# Side-chain changes in a minibinder against PpsA

The binder covers a mostly helical patch on PpsA, the actinomycete phthiocerol/phenolphthiocerol synthesis type I polyketide synthase. The patch combines exposed tyrosines, a valine and a leucine with several acidic residues.

Target sequence, which may be a single domain: MPEPTARVQPDEIRRWLTERAAYYLECPVEELDPGSPLAELGLDSVYALTLCGDVEDRYGLVLEPSAAWDHPTLDALTAHLLAALERG

Starting minibinder, 94 residues: KERAHREEIYLRLLAREVRDGEARAAVAVMFNTVVEKGDDLSREIVVAVLTRFAALTGKLPDEARRLAQLALRNPDDPEVFQRHIDQVAAIFEN

Co-folded model of the target and the binder:
Amino acid sequence: MPEPTARVQPDEIRRWLTERAAYYLECPVEELDPGSPLAELGLDSVYALTLCGDVEDRYGLVLEPSAAWDHPTLDALTAHLLAALERG
Amino acid sequence: KERAHREEIYLRLLAREVRDGEARAAVAVMFNTVVEKGDDLSREIVVAVLTRFAALTGKLPDEARRLAQLALRNPDDPEVFQRHIDQVAAIFEN
């Protein structure tokens, strides 16, 4: 059960996202270029929606359904999540 | 290994989206992923996931299988494809 905290560190978000993407793609975290589009790394639309749901469960956010397509790299998605958390 | 992993992830999405009242969105993305990948393995995974979820939740697994197979045989007819998405989603909506 994720702990409800008022503050989340950007490094934690990036690390967690990278680990989740690695889990879906069944590859080592070091093979994931944070600047590469996740779709080019093999993240299909089902995986993308599942990742968004994992983010919502972990951080208590509600994401637009298109979030992983609009922010298609680990870096971009991290920045989006940080911005969303700052608004909440 | 790859098949089992994909089935687990797809089942997790379906279960979460049905819980959240978004069964149609989940079925739609699964069907569209089969069309996108265009291979027999993806079709088999989606049919198996829908069938297994229906069985696990006390719904209609044989009907889920039949409708998914019909939809994925004729994906080029958008009215039929969308109708089958709606019909499969209806199995899980309650």
């Amino acid at each position: 059960m994720p702990e409800p905290t008022a503050r989340v560190q950007p490094d934690e978000i990036r690390r967690w996202l990278t680990e989740r993407a690695a889990y879906y793609l069944e590859c080592p975290v070091e093979e994931l270029d944070p600047g590469s589009p996740l779709a080019e790394l093999g993240l299909d639309s089902v995986y993308a929606l599942t990742l968004c749901g994992d983010v919502e469960d972990r951080y208590g956010l509600v994401l637009e359904p298109s979030a992983a397509w609009d922010h298609p790299t680990l870096d971009a998605l991290t920045a989006h999540l940080l911005a969303a958390l700052e608004r909440g | 290994k790859e098949r089992a992993h994909r089935e687990e992830i797809y089942l997790r999405l379906l279960a979460r989206e049905v819980r959240d009242g978004e069964a149609r969105a989940a079925v739609a993305v699964m069907f569209n992923t089969v069309v996108e990948k265009g291979d027999d393995l993806s079709r088999e995974i989606v049919v198996a996931v829908l069938t297994r979820f229906a069985a696990l939740t006390g719904k209609l697994p044989d009907e889920a299988r039949r409708l998914a197979q019909l939809a994925l045989r004729n994906p080029d007819d958008p009215e039929v494809f969308q109708r089958h998405i709606d019909q499969v989603a209806a199995i899980f909506e309650n």

Every structure and binding outcome here comes from computation, not measurement. Each mutant is built on and compared with the reference, meaning the best design so far.

## R6Y

Binding-wise, the R6Y mutant is predicted to be about unchanged. Binder Arg6, in helix 1, only grazes target Tyr47, whereas tyrosine rests against it. Binder Lys37 also gains a salt bridge to target Asp44. These additions bring no clear benefit, so Arg6 stays.

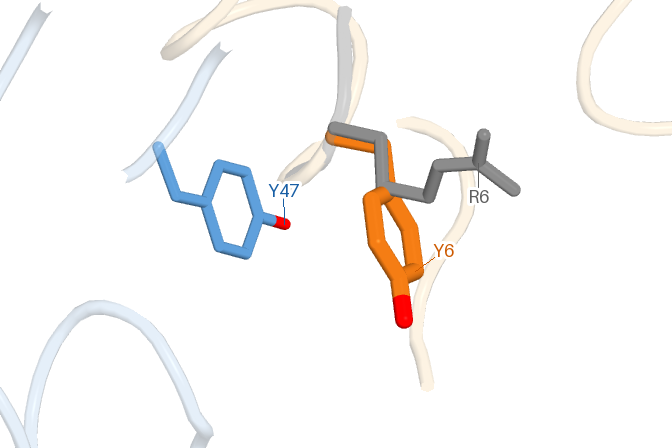
R6Y beside target Tyr47, with the old side chain in gray, the new one in orange and the target in blue. These views use one predicted model apiece and draw its polar contacts as dashes; only those that persist from model to model count as bonds in the text.

## R16W/F31L

Predicted effect of R16W/F31L on affinity: severely detrimental. Binder Arg16 forms salt bridges with target Asp54 and Asp57, hydrogen-bonds to the Thr50 backbone and lies over Gly53. Binder Phe31, in helix 2, has no consistent target contact. The mutant cannot be placed reliably. Losing the arginine is the likely cause, though this pair cannot separate the two changes.

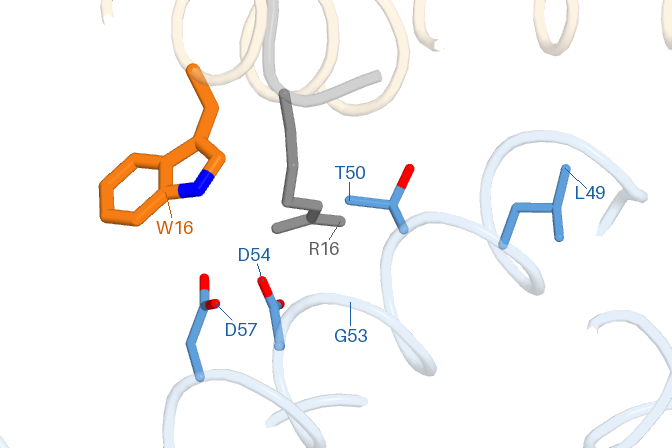
R16W overlaid on the reference pose, with target Leu49, Thr50, Gly53, Asp54 and Asp57.

## Y10N

When Y10N is introduced into the reference, predicted binding declines sharply. Binder Tyr10 hydrogen-bonds to target Asp44 and sits against Val46 and Tyr47. With asparagine, no dependable binding mode emerges. It can still form hydrogen bonds, but probably lacks the ring's reach and nonpolar surface.

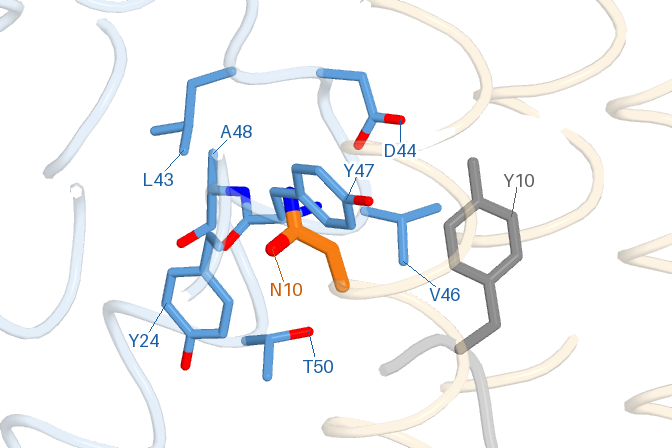
Y10N overlaid on the reference pose, with target residues including Asp44, Val46 and Tyr47.

## Y10R/R16K

As a variant of the reference, Y10R/R16K is expected to be a far weaker binder. Its placement is uncertain, so the explanation rests on chemistry. Arginine removes the aromatic ring at binder position 10, while lysine keeps the charge at 16 but lacks arginine's broad, forked hydrogen-bonding group. Either change, or both, could be responsible.

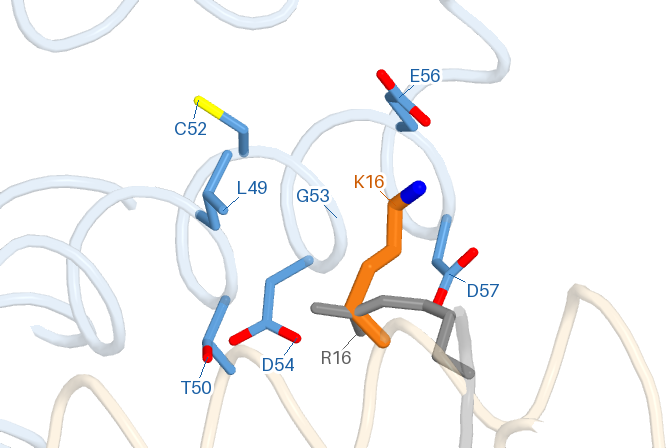
R16K overlaid on the reference pose, with target residues including Thr50, Asp54 and Asp57.

## R16W

Evaluated alone, R16W is predicted to bind far more weakly than the reference, again without a trustworthy pose. The tryptophan is therefore damaging even without F31L. A bulky, neutral indole presumably cannot replace a cation held by target Asp54 and Asp57.

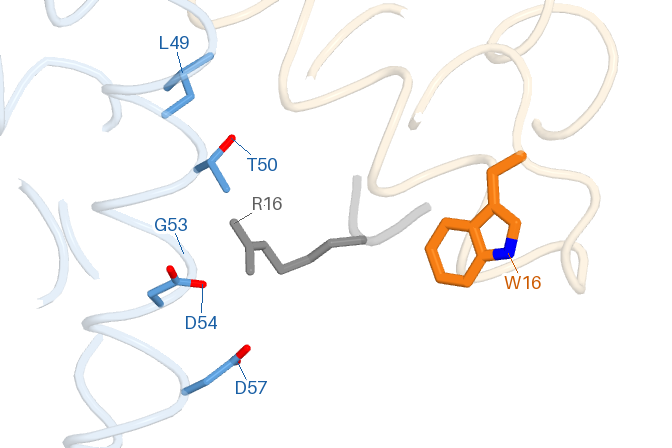
R16W alone on the reference pose, with target Leu49, Thr50, Gly53, Asp54 and Asp57.

## H5N

In modelled binding, the H5N mutant is impaired. Binder His5 hydrogen-bonds to the backbone of target Tyr23 and Tyr24 and leans on Tyr23 and Glu26. The asparagine complex is too uncertain to read contacts from, but a small amide may be unable to supply both the bonding and the packing.

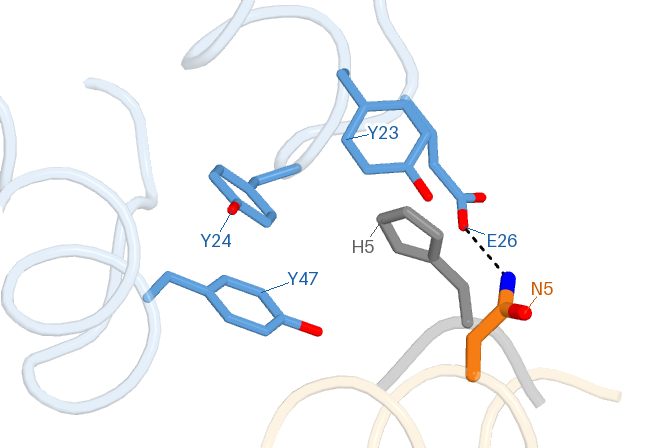
H5N with target Tyr23, Tyr24, Glu26 and Tyr47.

## L13F

Expected effect of L13F on affinity: beneficial. Binder Phe13 meets the same target residues as the leucine, Val46 and Leu49, and binder Tyr10 now also presses against target Asp44. The larger ring probably covers this hydrophobic spot more fully. L13F joins the reference.

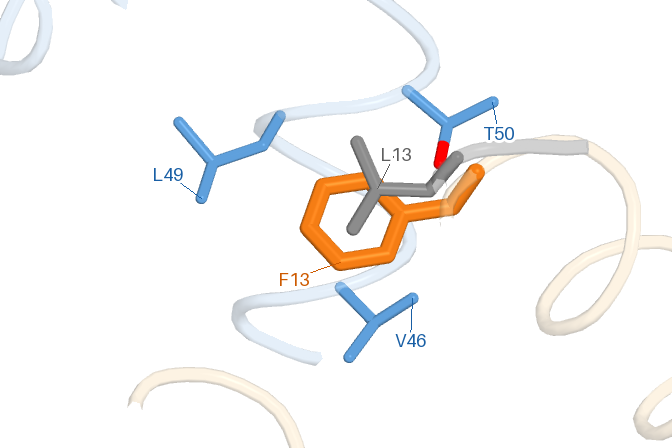
L13F with target Val46, Leu49 and Thr50.

## E2S/D20R

When E2S/D20R is introduced into the reference, computed binding improves. Binder position 2 only brushes target Glu26 with either side chain. Binder Asp20 has no stable partner, but arginine there forms salt bridges with target Glu56 and Asp57. Reversing the charge beside this acidic cluster is the likelier explanation, although E2S may contribute. Both changes are carried forward.

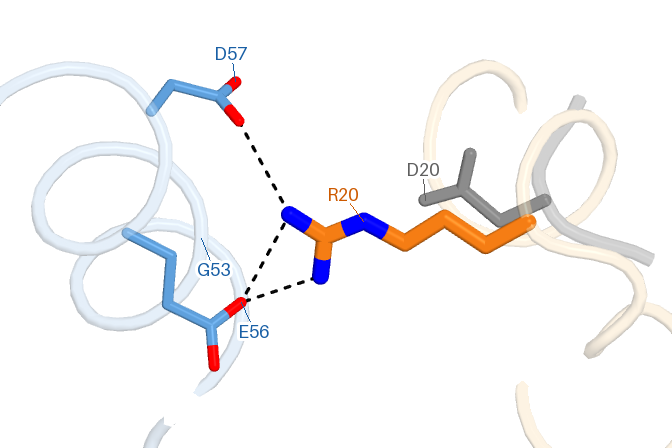
D20R with target Gly53, Glu56 and Asp57.

## K1S

As a variant of the reference, K1S is a stronger predicted binder. Lysine and serine at the binder's N-terminus both make only marginal contact with target Glu26, so the contacts do not explain the gain. Ser1 is kept.

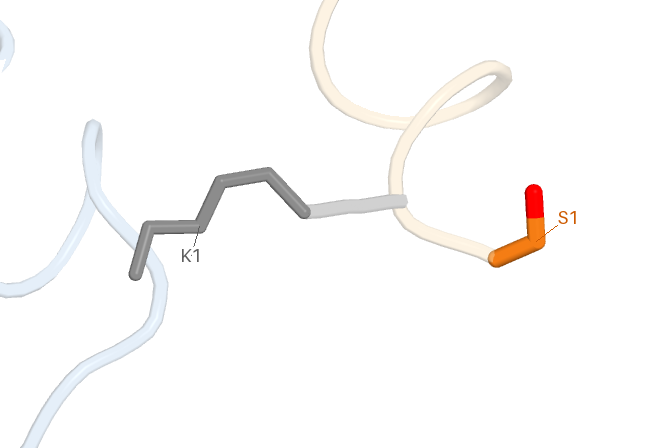
K1S with the old binder overlaid on the new pose and no target residue close enough to draw.

## I9V/E36Q

The I9V/E36Q mutant is computed to bind more weakly than the reference. Binder Val9 retains isoleucine's contacts with target Tyr24, Tyr47 and Thr50, and binder position 36 skims target Ser45 either way. A new salt bridge from binder Lys37 to target Asp44 does not compensate. Valine may fill the space less snugly, but neither change is tested alone.

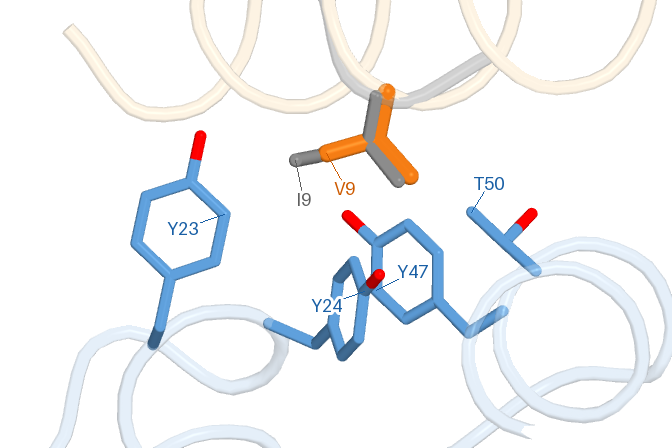
I9V with target Tyr23, Tyr24, Tyr47 and Thr50.

## R16Q/V29S

Binding-wise, R16Q/V29S is predicted to be heavily impaired. Binder Gln16 holds none of the arginine's contacts. In helix 2, Val29 fits against target Ser45, Val46 and Leu49, while serine scarcely reaches the latter two. Binder Ile9 also loses target Thr50, and binder Arg20 loses target Glu56, though binder Glu36 gains hydrogen bonds to target Ser45. Lost charge pairing and lost hydrophobic cover could both contribute.

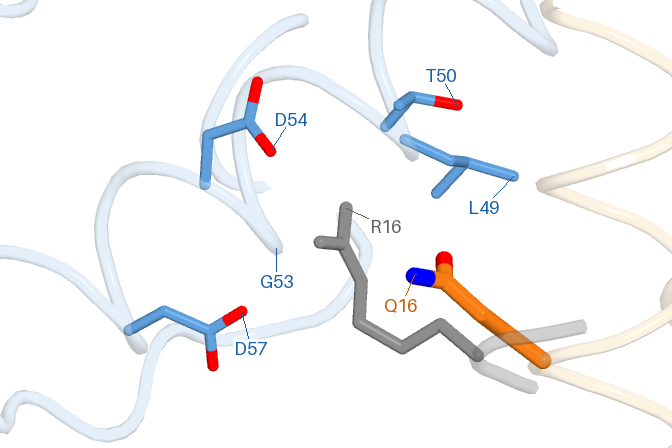
R16Q with target Leu49, Thr50, Gly53, Asp54 and Asp57.

## R16Y

Modelled effect of R16Y on affinity: strongly detrimental. Binder Tyr16 still covers target Gly53 and adds a hydrogen bond to Glu56. However, the links to target Thr50, Asp54 and Asp57 disappear, as does the bridge from binder Arg20 to Glu56. A neutral hydroxyl seems a poor trade for that charged network.

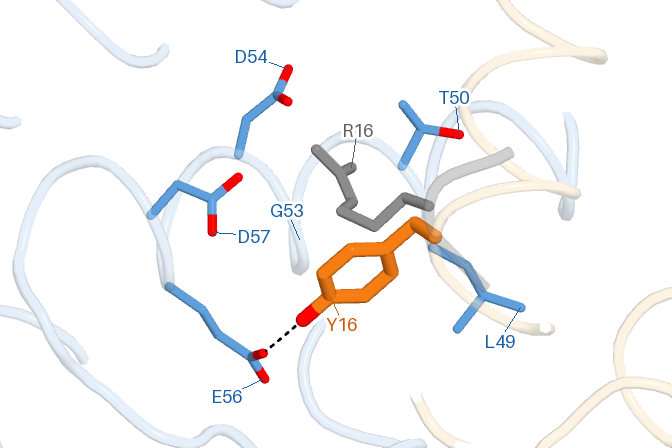
R16Y with target residues including Gly53, Asp54, Glu56 and Asp57.

## H5S

With H5S in the reference, predicted binding declines. Serine gives up histidine's packing and its hydrogen bonds to the target backbone, only grazing target Tyr24 and Glu26. Binder Ser1 and the Ser2 backbone now engage Glu26, apparently without making up for the missing ring.

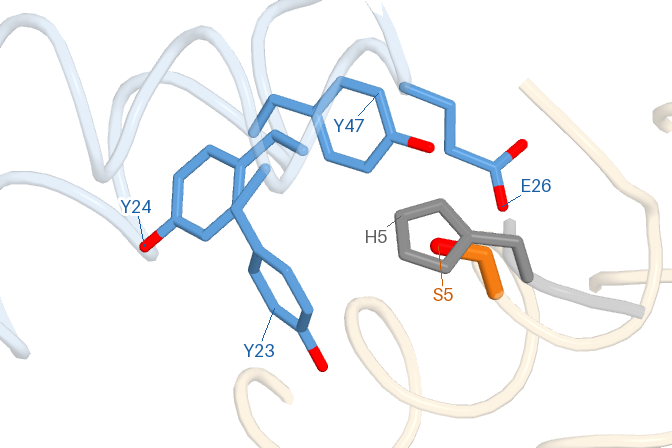
H5S with target Tyr23, Tyr24, Glu26 and Tyr47.

## I9T

As a variant of the reference, I9T is expected to be a much weaker binder. Binder Thr9 still touches target Tyr24 and Tyr47 but loses Thr50, while binder Arg12 gains a hydrogen bond to Tyr24. Threonine is about valine's size, so the larger drop than with I9V/E36Q suggests a cost for putting a hydroxyl in this largely nonpolar site.

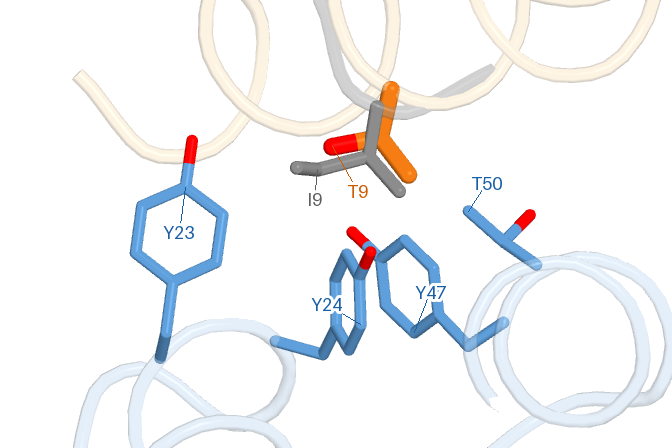
I9T with target Tyr23, Tyr24, Tyr47 and Thr50.

## R66E

On evaluation, R66E is predicted to bind about as strongly as the reference. Binder position 66, in helix 4, makes no lasting target contact with either side chain, which probably explains why the charge reversal is tolerated. Arg66 stays.

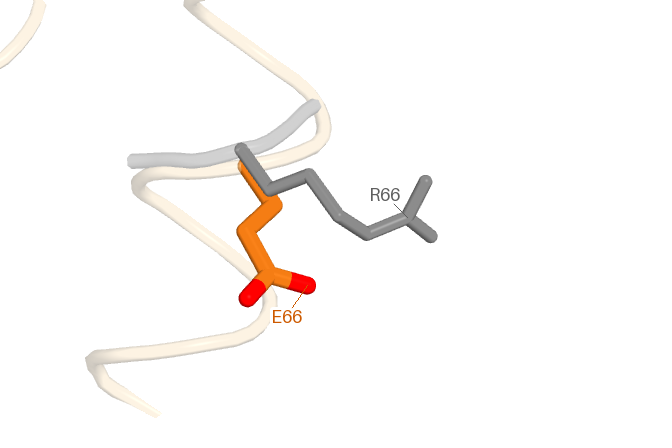
R66E, with no target residue near enough to show.

## R20A

In computed binding, the R20A mutant is impaired. Alanine at binder position 20 loses the salt bridges to target Glu56 and Asp57 and finds no replacement. This isolates the arginine side chain and supports its role in the E2S/D20R gain.

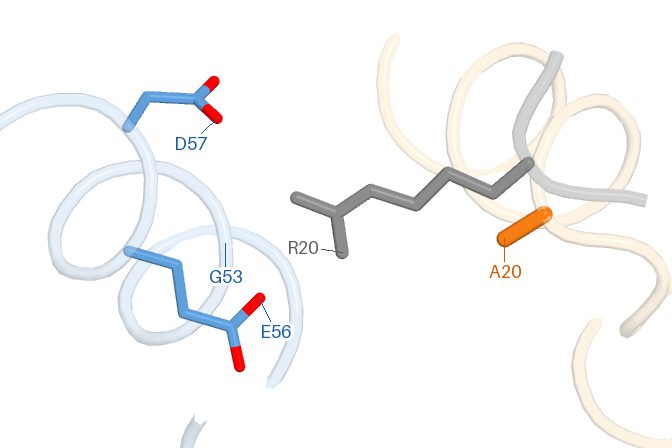
R20A with target Gly53, Glu56 and Asp57.

## The overall best design

The best design carries K1S/E2S/L13F/D20R. It is predicted to bind far better than the start, with a confidently modelled interface.

Final sequence: SSRAHREEIYLRFLAREVRRGEARAAVAVMFNTVVEKGDDLSREIVVAVLTRFAALTGKLPDEARRLAQLALRNPDDPEVFQRHIDQVAAIFEN

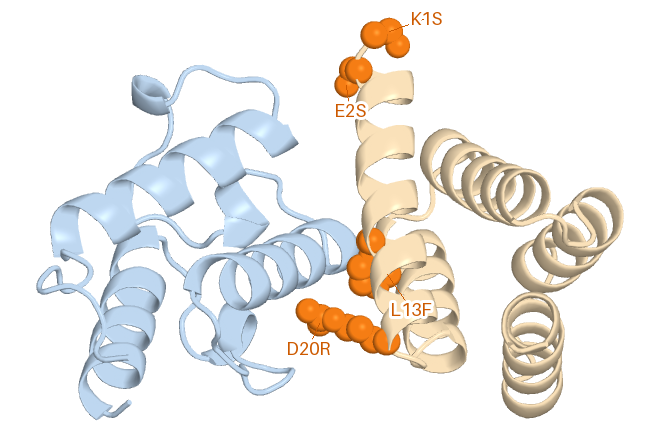
The final complex, with the target in pale blue, the binder in pale orange and side chains that differ from the start as orange spheres.

## What this target wants from a binder

The predictions favor one face of binder helix 1 doing most of the work. At one end, His5 bonds to the backbone of target Tyr23 and Tyr24. In the middle, binder Ile9, Tyr10 and Phe13 supply bulky aliphatic and aromatic cover around target Val46, Tyr47 and Leu49, with Tyr10 also bonding to target Asp44. At the other end, binder Arg16 and Arg20 pair with target Asp54, Glu56 and Asp57. Binder Val29 and Thr33 add packing from helix 2, though neither is tested alone. Serine is favored over lysine at binder position 1 for unclear reasons.

The predictions argue against small polar residues at binder positions 5, 9 and 10, and against trimming binder Arg20 to alanine. They particularly disfavor replacing Arg16: aromatics do badly on their own, as do the double mutants containing lysine or glutamine there.